# Editing a minibinder against an XRE-family helix-turn-helix domain

The target is the XRE-family helix-turn-helix domain of a DNA-binding transcriptional regulator from Promicromonospora thailandica.

Target sequence: MGMEQQTVGGETVTLAEYVDLKRRRRSLTWEQLATVVGVRYETLVEWRKENWGPIRLKQAVVLAKALDMDPRRFFEDAA

Starting minibinder, 70 residues: MSKREAKIALLKQYIAQTIADMEETKREMAATSDSRELEDLQEIYDLLVIVHEYLIKQKEEEEKELAKEQ

Modelled complex:
């Protein structure tokens, strides 16, 4: 498969799927991400189930930094 | 309230959140003497600015569309 297809912001994956892909690529556990963001693991599980909808703005930025992703992705669906 | 008006209200809420978060991050930067922590906070601040500018642009676009409907 050609890896040159950029469906970034496209319609191929949900935000929750995209975050999981970035996490896997960096070999981070969800528990490690919870620590980085400063929340309980169970809180992160709830956010994942709700497609990151309840995440607060600064926490989204911290998570995006840890995952090397564009933080604007967390607000594209809301905006 | 229309869908567009509701979206503008939500964007205003997010913009207020970015301002508060940027102010908090600045206070954290002023409170630390650890250069590594300061670098991390600077990166967070810069990303908050990017999100802030994005949200303002989105709100302005929605306001323009709302004006066309009136």
């Amino acid at each position: 498969m050609g890896m040159e297809q950029q469906t970034v912001g496209g319609e191929t994956v949900t935000l929750a799927e995209y975050v999981d892909l970035k996490r896997r690529r960096r070999s981070l556990t969800w528990e490690q991400l919870a620590t980085v963001v400063g929340v309980r693991y169970e809180t992160l599980v709830e956010w994942r189930k709700e497609n990151w909808g309840p995440i607060r703005l600064k926490q989204a930025v911290v998570l995006a930094k840890a995952l090397d992703m564009d933080p604007r992705r967390f607000f594209e669906d809301a905006a | 309230m229309s869908k567009r008006e509701a979206k503008i209200a939500l964007l205003k809420q997010y913009i207020a959140q970015t301002i508060a978060d940027m102010e908090e991050t600045k206070r954290e930067m002023a409170a630390t003497s650890d250069s590594r922590e300061l670098e991390d906070l600077q990166e967070i601040y810069d990303l908050l600015v990017i999100v802030h500018e994005y949200l303002i642009k989105q709100k302005e676009e929605e306001e323009k569309e709302l004006a066309k409907e009136q």

The site is mostly helical. It combines the target's nonpolar Leu57, Val61, Val62, Pro71, Phe75, Ala78 and Ala79 with its positively charged Lys58, Lys65 and Arg72, and the binder lays two helices across it. All structures and outcomes here are computed; none comes from an experiment.

## Trial 1: Y14W, D21S, D40G

Q: Are Y14W, D21S and D40G a gain or a loss for binding, relative to the starting design?

A: A predicted gain, and the edits carry forward. Binder Trp14 meets target Phe75 and Ala78, as tyrosine did. Binder Ser21 gives up a hydrogen bond to the target's Lys58 backbone, and Gly40 a salt bridge to its Lys65. Binder Ile44 gains target Val61 and Lys65, while binder Val51 loses target Leu57. Better packing may outweigh the polar losses, but no edit can be credited alone.

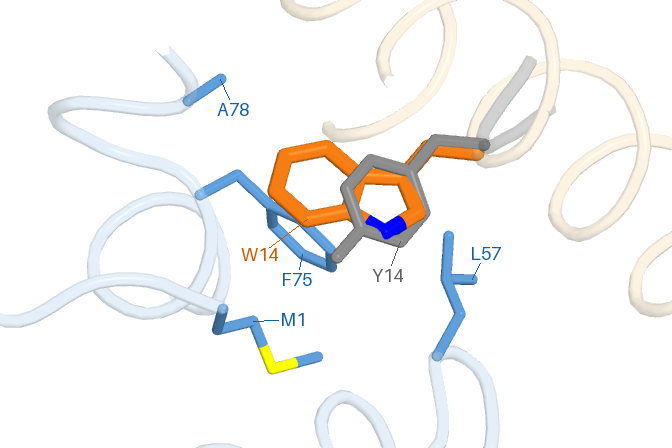
Y14W near target Phe75 and Ala78, with the old side chain gray, the new one orange and target residues blue. The close-ups each come from a single predicted structure, whose polar contacts are dashed; some don't hold up in repeat predictions, and the text doesn't count them.

## Trial 2: S21D, I50D

Q: What is the net effect of S21D and I50D on the best design so far?

A: A net loss in predicted binding, so neither is kept. Binder Asp21 recovers the hydrogen bond to the target's Lys58 backbone. Binder Ile50 rested against target Arg72, which Asp50 only grazes despite its opposite charge. That lost packing may contribute.

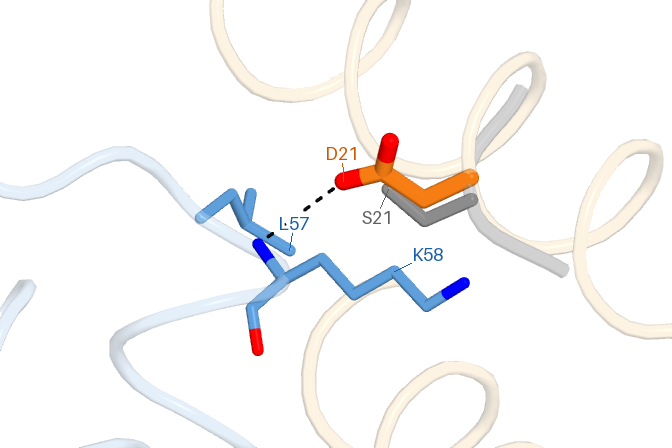
S21D beside target Leu57 and Lys58.

## Trial 3: E28D, E43D, I44P

Q: Up, down or flat: binding after E28D, E43D and I44P?

A: Sharply down in the prediction, and the edits are dropped. The variant has no reliable placement on the target. Binder Glu28 and Glu43 had formed salt bridges with target Lys58 and Lys65, which shorter aspartates may struggle to reach. Proline removes the branched side chain covering target Val61 and Val62 and could disrupt the binder's second helix.

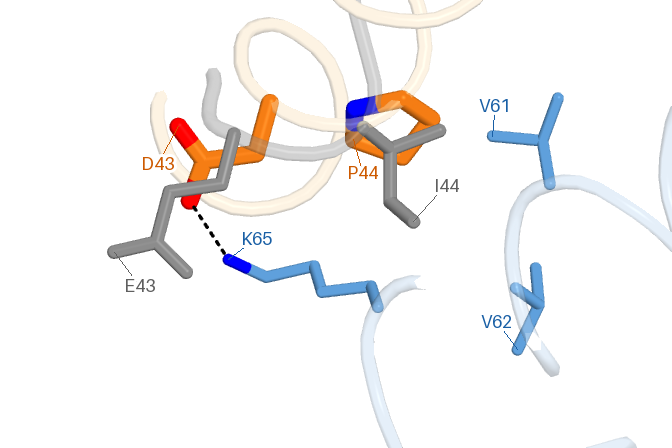
I44P and E43D near target Val61, Val62 and Lys65.

## Trial 4: Q17W, S21Q, L47I

Q: Would Q17W, S21Q and L47I make a stronger or weaker binder?

A: Much weaker, as modelled, so they are set aside. Before, binder Gln17 lay against target Leu57, Ser21 against target Lys58, and Leu47 against target Val61, Lys65 and Pro71. The new arrangement is too uncertain to read, though added bulk on the first helix or altered branching on the second could spoil the fit.

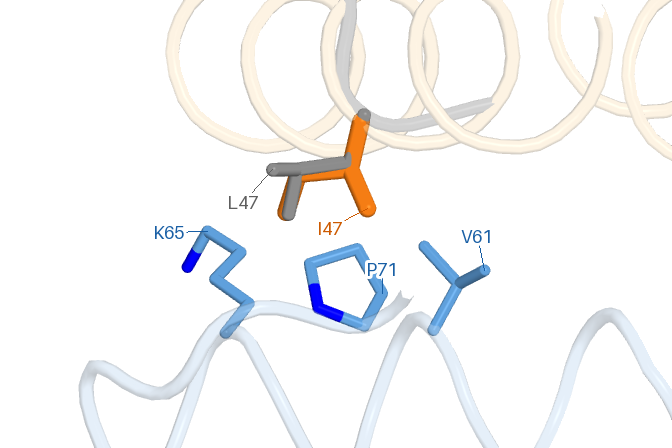
L47I overlaid on the earlier design's pose, with target Val61, Lys65 and Pro71.

## Trial 5: W14L, T18S

Q: Do W14L and T18S amount to a gain or a loss?

A: A gain in predicted binding, giving a new best design so far. Binder Leu14 keeps target Phe75 but leaves Ala78, and Ser18 still meets target Leu57. Binder Lys7 and Gln17 gain hydrogen bonds to the target backbone at Ala79 and Leu57 respectively, and binder Val51 regains target Leu57. The smaller side chains may together let the helices settle closer.

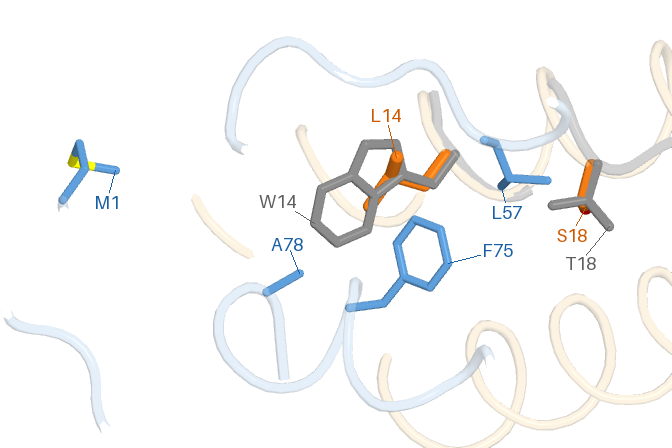
W14L and T18S near target Leu57, Phe75 and Ala78.

## Trial 6: Q13A, G40D, E65L

Q: What do Q13A, G40D and E65L do to binding overall?

A: Essentially no net effect is predicted, and they are not kept. Binder Asp40 restores the salt bridge to target Lys65 that glycine cannot make, without evident benefit in this combination. Binder positions 13 and 65 have no stable contact with the target before or after.

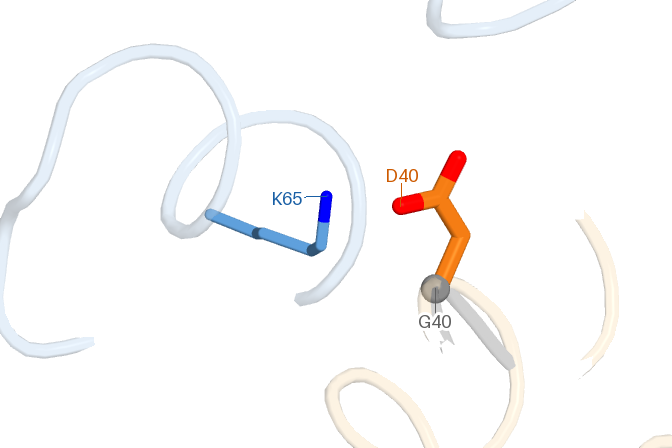
G40D beside target Lys65.

## Trial 7: S18T, I44V, L48K

Q: After S18T, I44V and L48K, is binding up, down or flat?

A: Predicted binding is far down, and the edits are discarded. No trustworthy complex emerges. Binder Leu48 had touched target Val61, so lysine may force a charge against a nonpolar surface, while Val44 offers less bulk to the same patch. Binder Thr18 is a less likely cause, since earlier designs accommodate it.

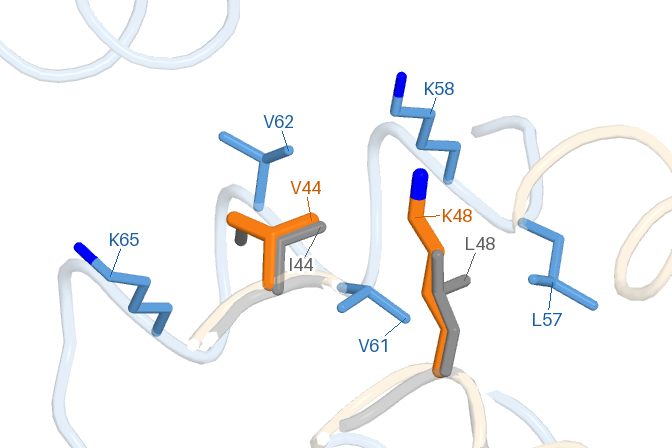
I44V and L48K overlaid on the earlier design's pose, with target Val61, Val62 and Lys65.

## Trial 8: E28L, Y54A, E62R

Q: With E28L, Y54A and E62R, is the binder stronger or weaker?

A: Weaker by prediction, so the best design so far stands. Binder Leu28 forfeits the salt bridge to target Lys58. Binder Ala54 retains target Arg72 but cannot span Phe75 and Ala79 as the tyrosine ring did, and binder position 62 remains marginal. Binder Leu10 and Leu11 also lose target Ala78. A new hydrogen bond from binder Gln58 to the target's Phe75 backbone apparently cannot compensate.

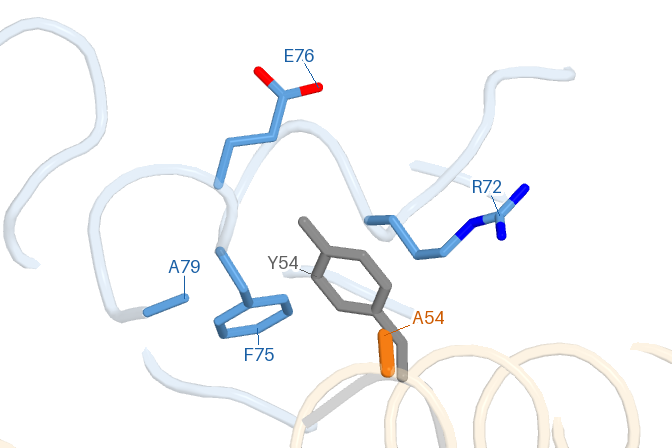
Y54A near target Arg72, Phe75 and Ala79.

## Trial 9: E24W, I44T

Q: Is the variant with E24W and I44T a gain or a loss?

A: A loss in computed binding, and it is not kept. Binder Trp24 only brushes target Lys58, where glutamate made a salt bridge. Binder Thr44, smaller and more polar than isoleucine, loses target Val62 and scarcely reaches Val61 and Lys65. Either edit could be responsible, despite a new hydrogen bond from the binder's Gly40 backbone to target Lys65.

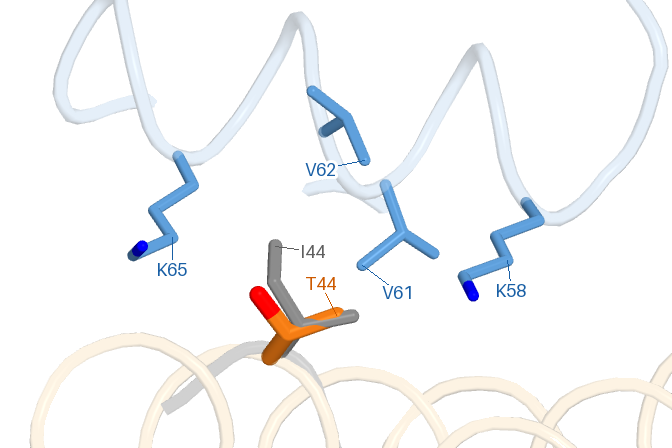
I44T near target Val61, Val62 and Lys65.

## Trial 10: Q17L, S18Y

Q: What is the net effect of Q17L and S18Y?

A: A large net loss in predicted binding, so both are dropped. Binder Gln17 and Ser18 had both contacted target Leu57, and the variant cannot be placed with confidence. Leucine cannot replace glutamine's side-chain hydrogen bond to the target backbone, and tyrosine may be too large for serine's space.

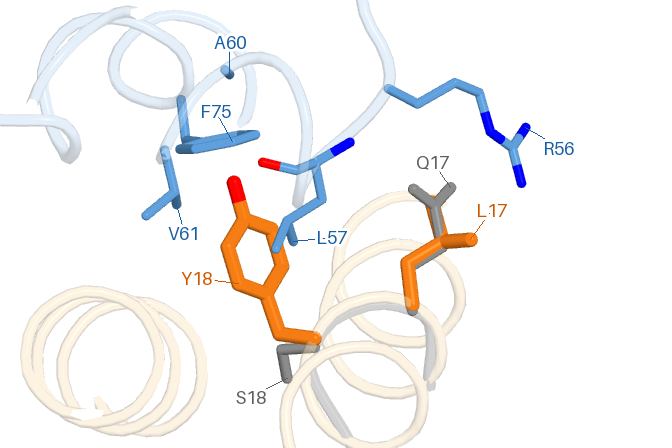
S18Y and Q17L overlaid on the earlier design's pose, with target Leu57, Val61 and Phe75.

## Trial 11: S21G, I44M, E62R

Q: Up, down or flat: binding with S21G, I44M and E62R?

A: About flat, as computed, and nothing carries forward. Binder Met44 keeps target Val61 and Val62 while trading Lys65 for Lys58, suggesting that another sizeable nonpolar residue can serve here. Binder Gly21 nearly loses touch with target Lys58, and binder Thr25 loses its hydrogen bond to that lysine. Binder Arg62, like glutamate, only skims target Ala79.

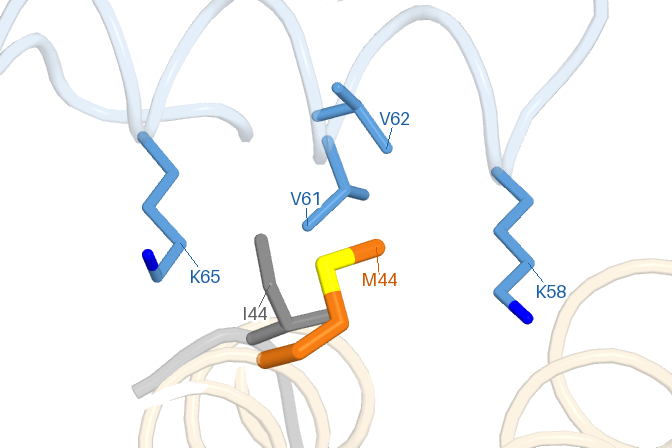
I44M among target Lys58, Val61, Val62 and Lys65.

## Trial 12: E24L, E43Q, I50L

Q: Do E24L, E43Q and I50L give a stronger or weaker binder?

A: Neither; predicted binding is comparable, and they are not adopted. Binder Leu24 and Gln43 give up salt bridges to target Lys58 and Lys65, though Gln43 still leans on Lys65. Binder Leu50 preserves isoleucine's contact with target Arg72. These bridges appear dispensable, unless Leu50 offsets their loss.

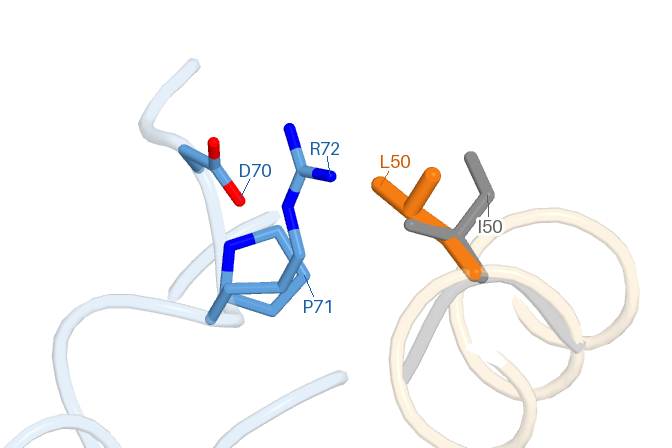
I50L beside target Pro71 and Arg72.

## Trial 13: G40D, Q58A, E62N

Q: Would you call G40D, Q58A and E62N a gain or a loss?

A: A predicted gain, and all three join the best design so far. Binder Asp40 regains its salt bridge with target Lys65. Binder Ala58 contacts target Ala79 and binder Asn62 grazes it, as their predecessors did. Since G40D brings no net gain in trial 6, its companions may matter, but the contacts do not show how.

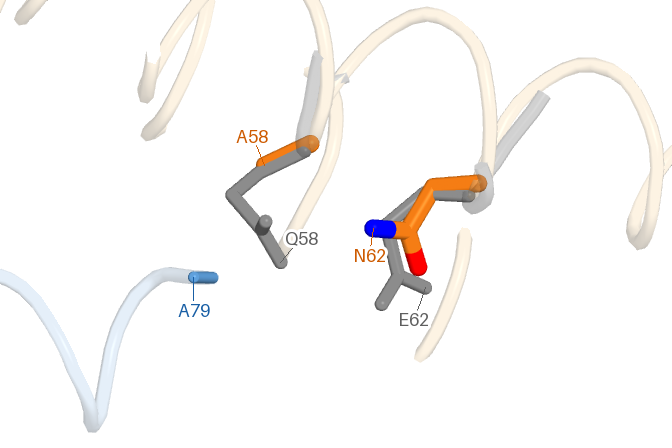
Q58A and E62N near target Ala79.

## Trial 14: L55F, A58S

Q: On balance, what do L55F and A58S do to binding?

A: A net loss is predicted, so neither stays. Binder Phe55 keeps target Phe75 and adds Leu57, while binder Ser58 still meets target Ala79. However, binder Val51 trades target Leu57 and Phe75 for Arg72, and binder Gln17 loses its hydrogen bond to the target backbone. The larger ring may displace its neighbours.

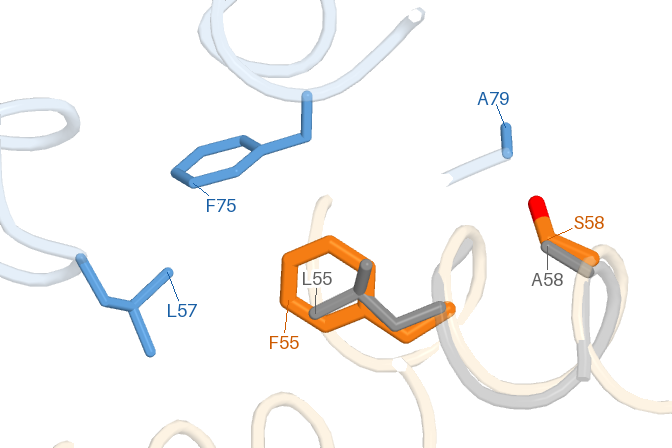
L55F and A58S near target Leu57, Phe75 and Ala79.

## Trial 15: D40N, Y54F

Q: Does binding go up, go down or stay flat with D40N and Y54F?

A: Roughly flat in the prediction, and the edits are not kept. Binder Asn40 replaces the salt bridge to target Lys65 with a hydrogen bond. Binder Phe54 retains target Arg72, Phe75 and Ala79, suggesting that the ring matters more than the hydroxyl. Elsewhere, binder Leu14 gains target Leu57 and binder Ile44 loses target Val61.

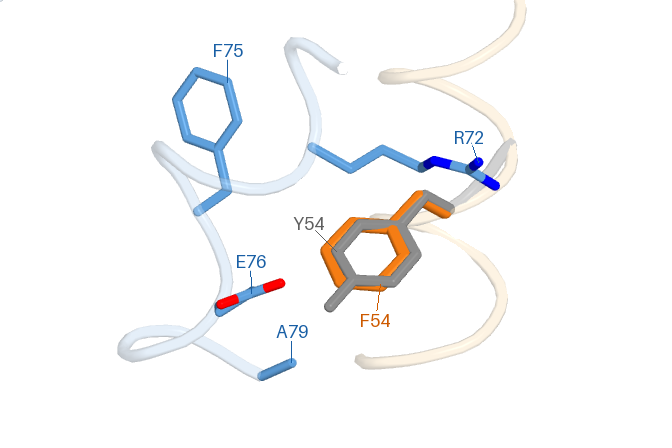
Y54F near target Arg72, Phe75 and Ala79.

## Trial 16: L47Y, L48Y, V51D

Q: If L47Y, L48Y and V51D are made, is the binder stronger or weaker?

A: Far weaker, as predicted, and the edits are discarded. No dependable bound arrangement is found. Binder Leu47 and Leu48 had covered target Val61, and binder Val51 had sat among target Leu57, Pro71 and Phe75. The tyrosines may crowd this nonpolar centre, while aspartate would probably bury a charge there.

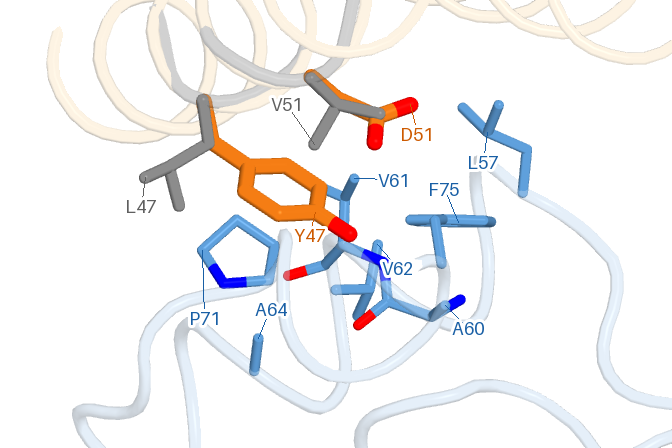
L47Y and V51D overlaid on the earlier design's pose, with target Leu57, Val61, Pro71 and Phe75.

## The final design

The overall best comes from trial 13 and is predicted to bind far better than the start. Its net edits are Y14L, T18S, D21S, Q58A and E62N.

Final sequence: MSKREAKIALLKQLIAQSIASMEETKREMAATSDSRELEDLQEIYDLLVIVHEYLIKAKEENEKELAKEQ

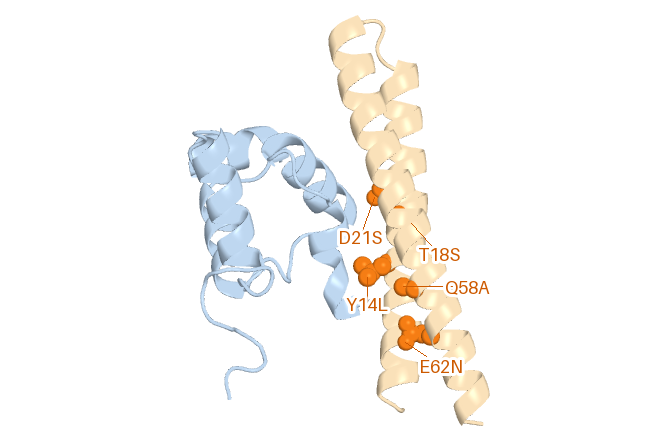
The final complex, with the target pale blue, the binder pale orange and side chains that differ from the start as orange spheres.

## What this target wants from a binder

The predictions favor a nonpolar face on the binder's second helix, with Ile44, Leu47, Leu48, Val51 and Leu55 covering target Leu57, Val61, Val62, Pro71 and Phe75. On the same helix, methionine seems acceptable at 44, isoleucine or leucine suits 50, and an aromatic ring suits 54.

On the binder's first helix, they favor Leu14, small residues at 18 and 21, and Lys7 and Gln17 hydrogen-bonding to the target backbone. Binder Glu24 and Glu28 pair with target Lys58, and binder Asp40 and Glu43 with target Lys65, although the charges at 24, 40 and 43 appear replaceable.

Designs fare worse in the predictions when they include proline or threonine at binder position 44, charges at 48, 50 or 51, alanine at 54, or bulky rings at 17, 18, 47, 48 or 55. Because every trial combines edits, these preferences for individual positions remain inferences.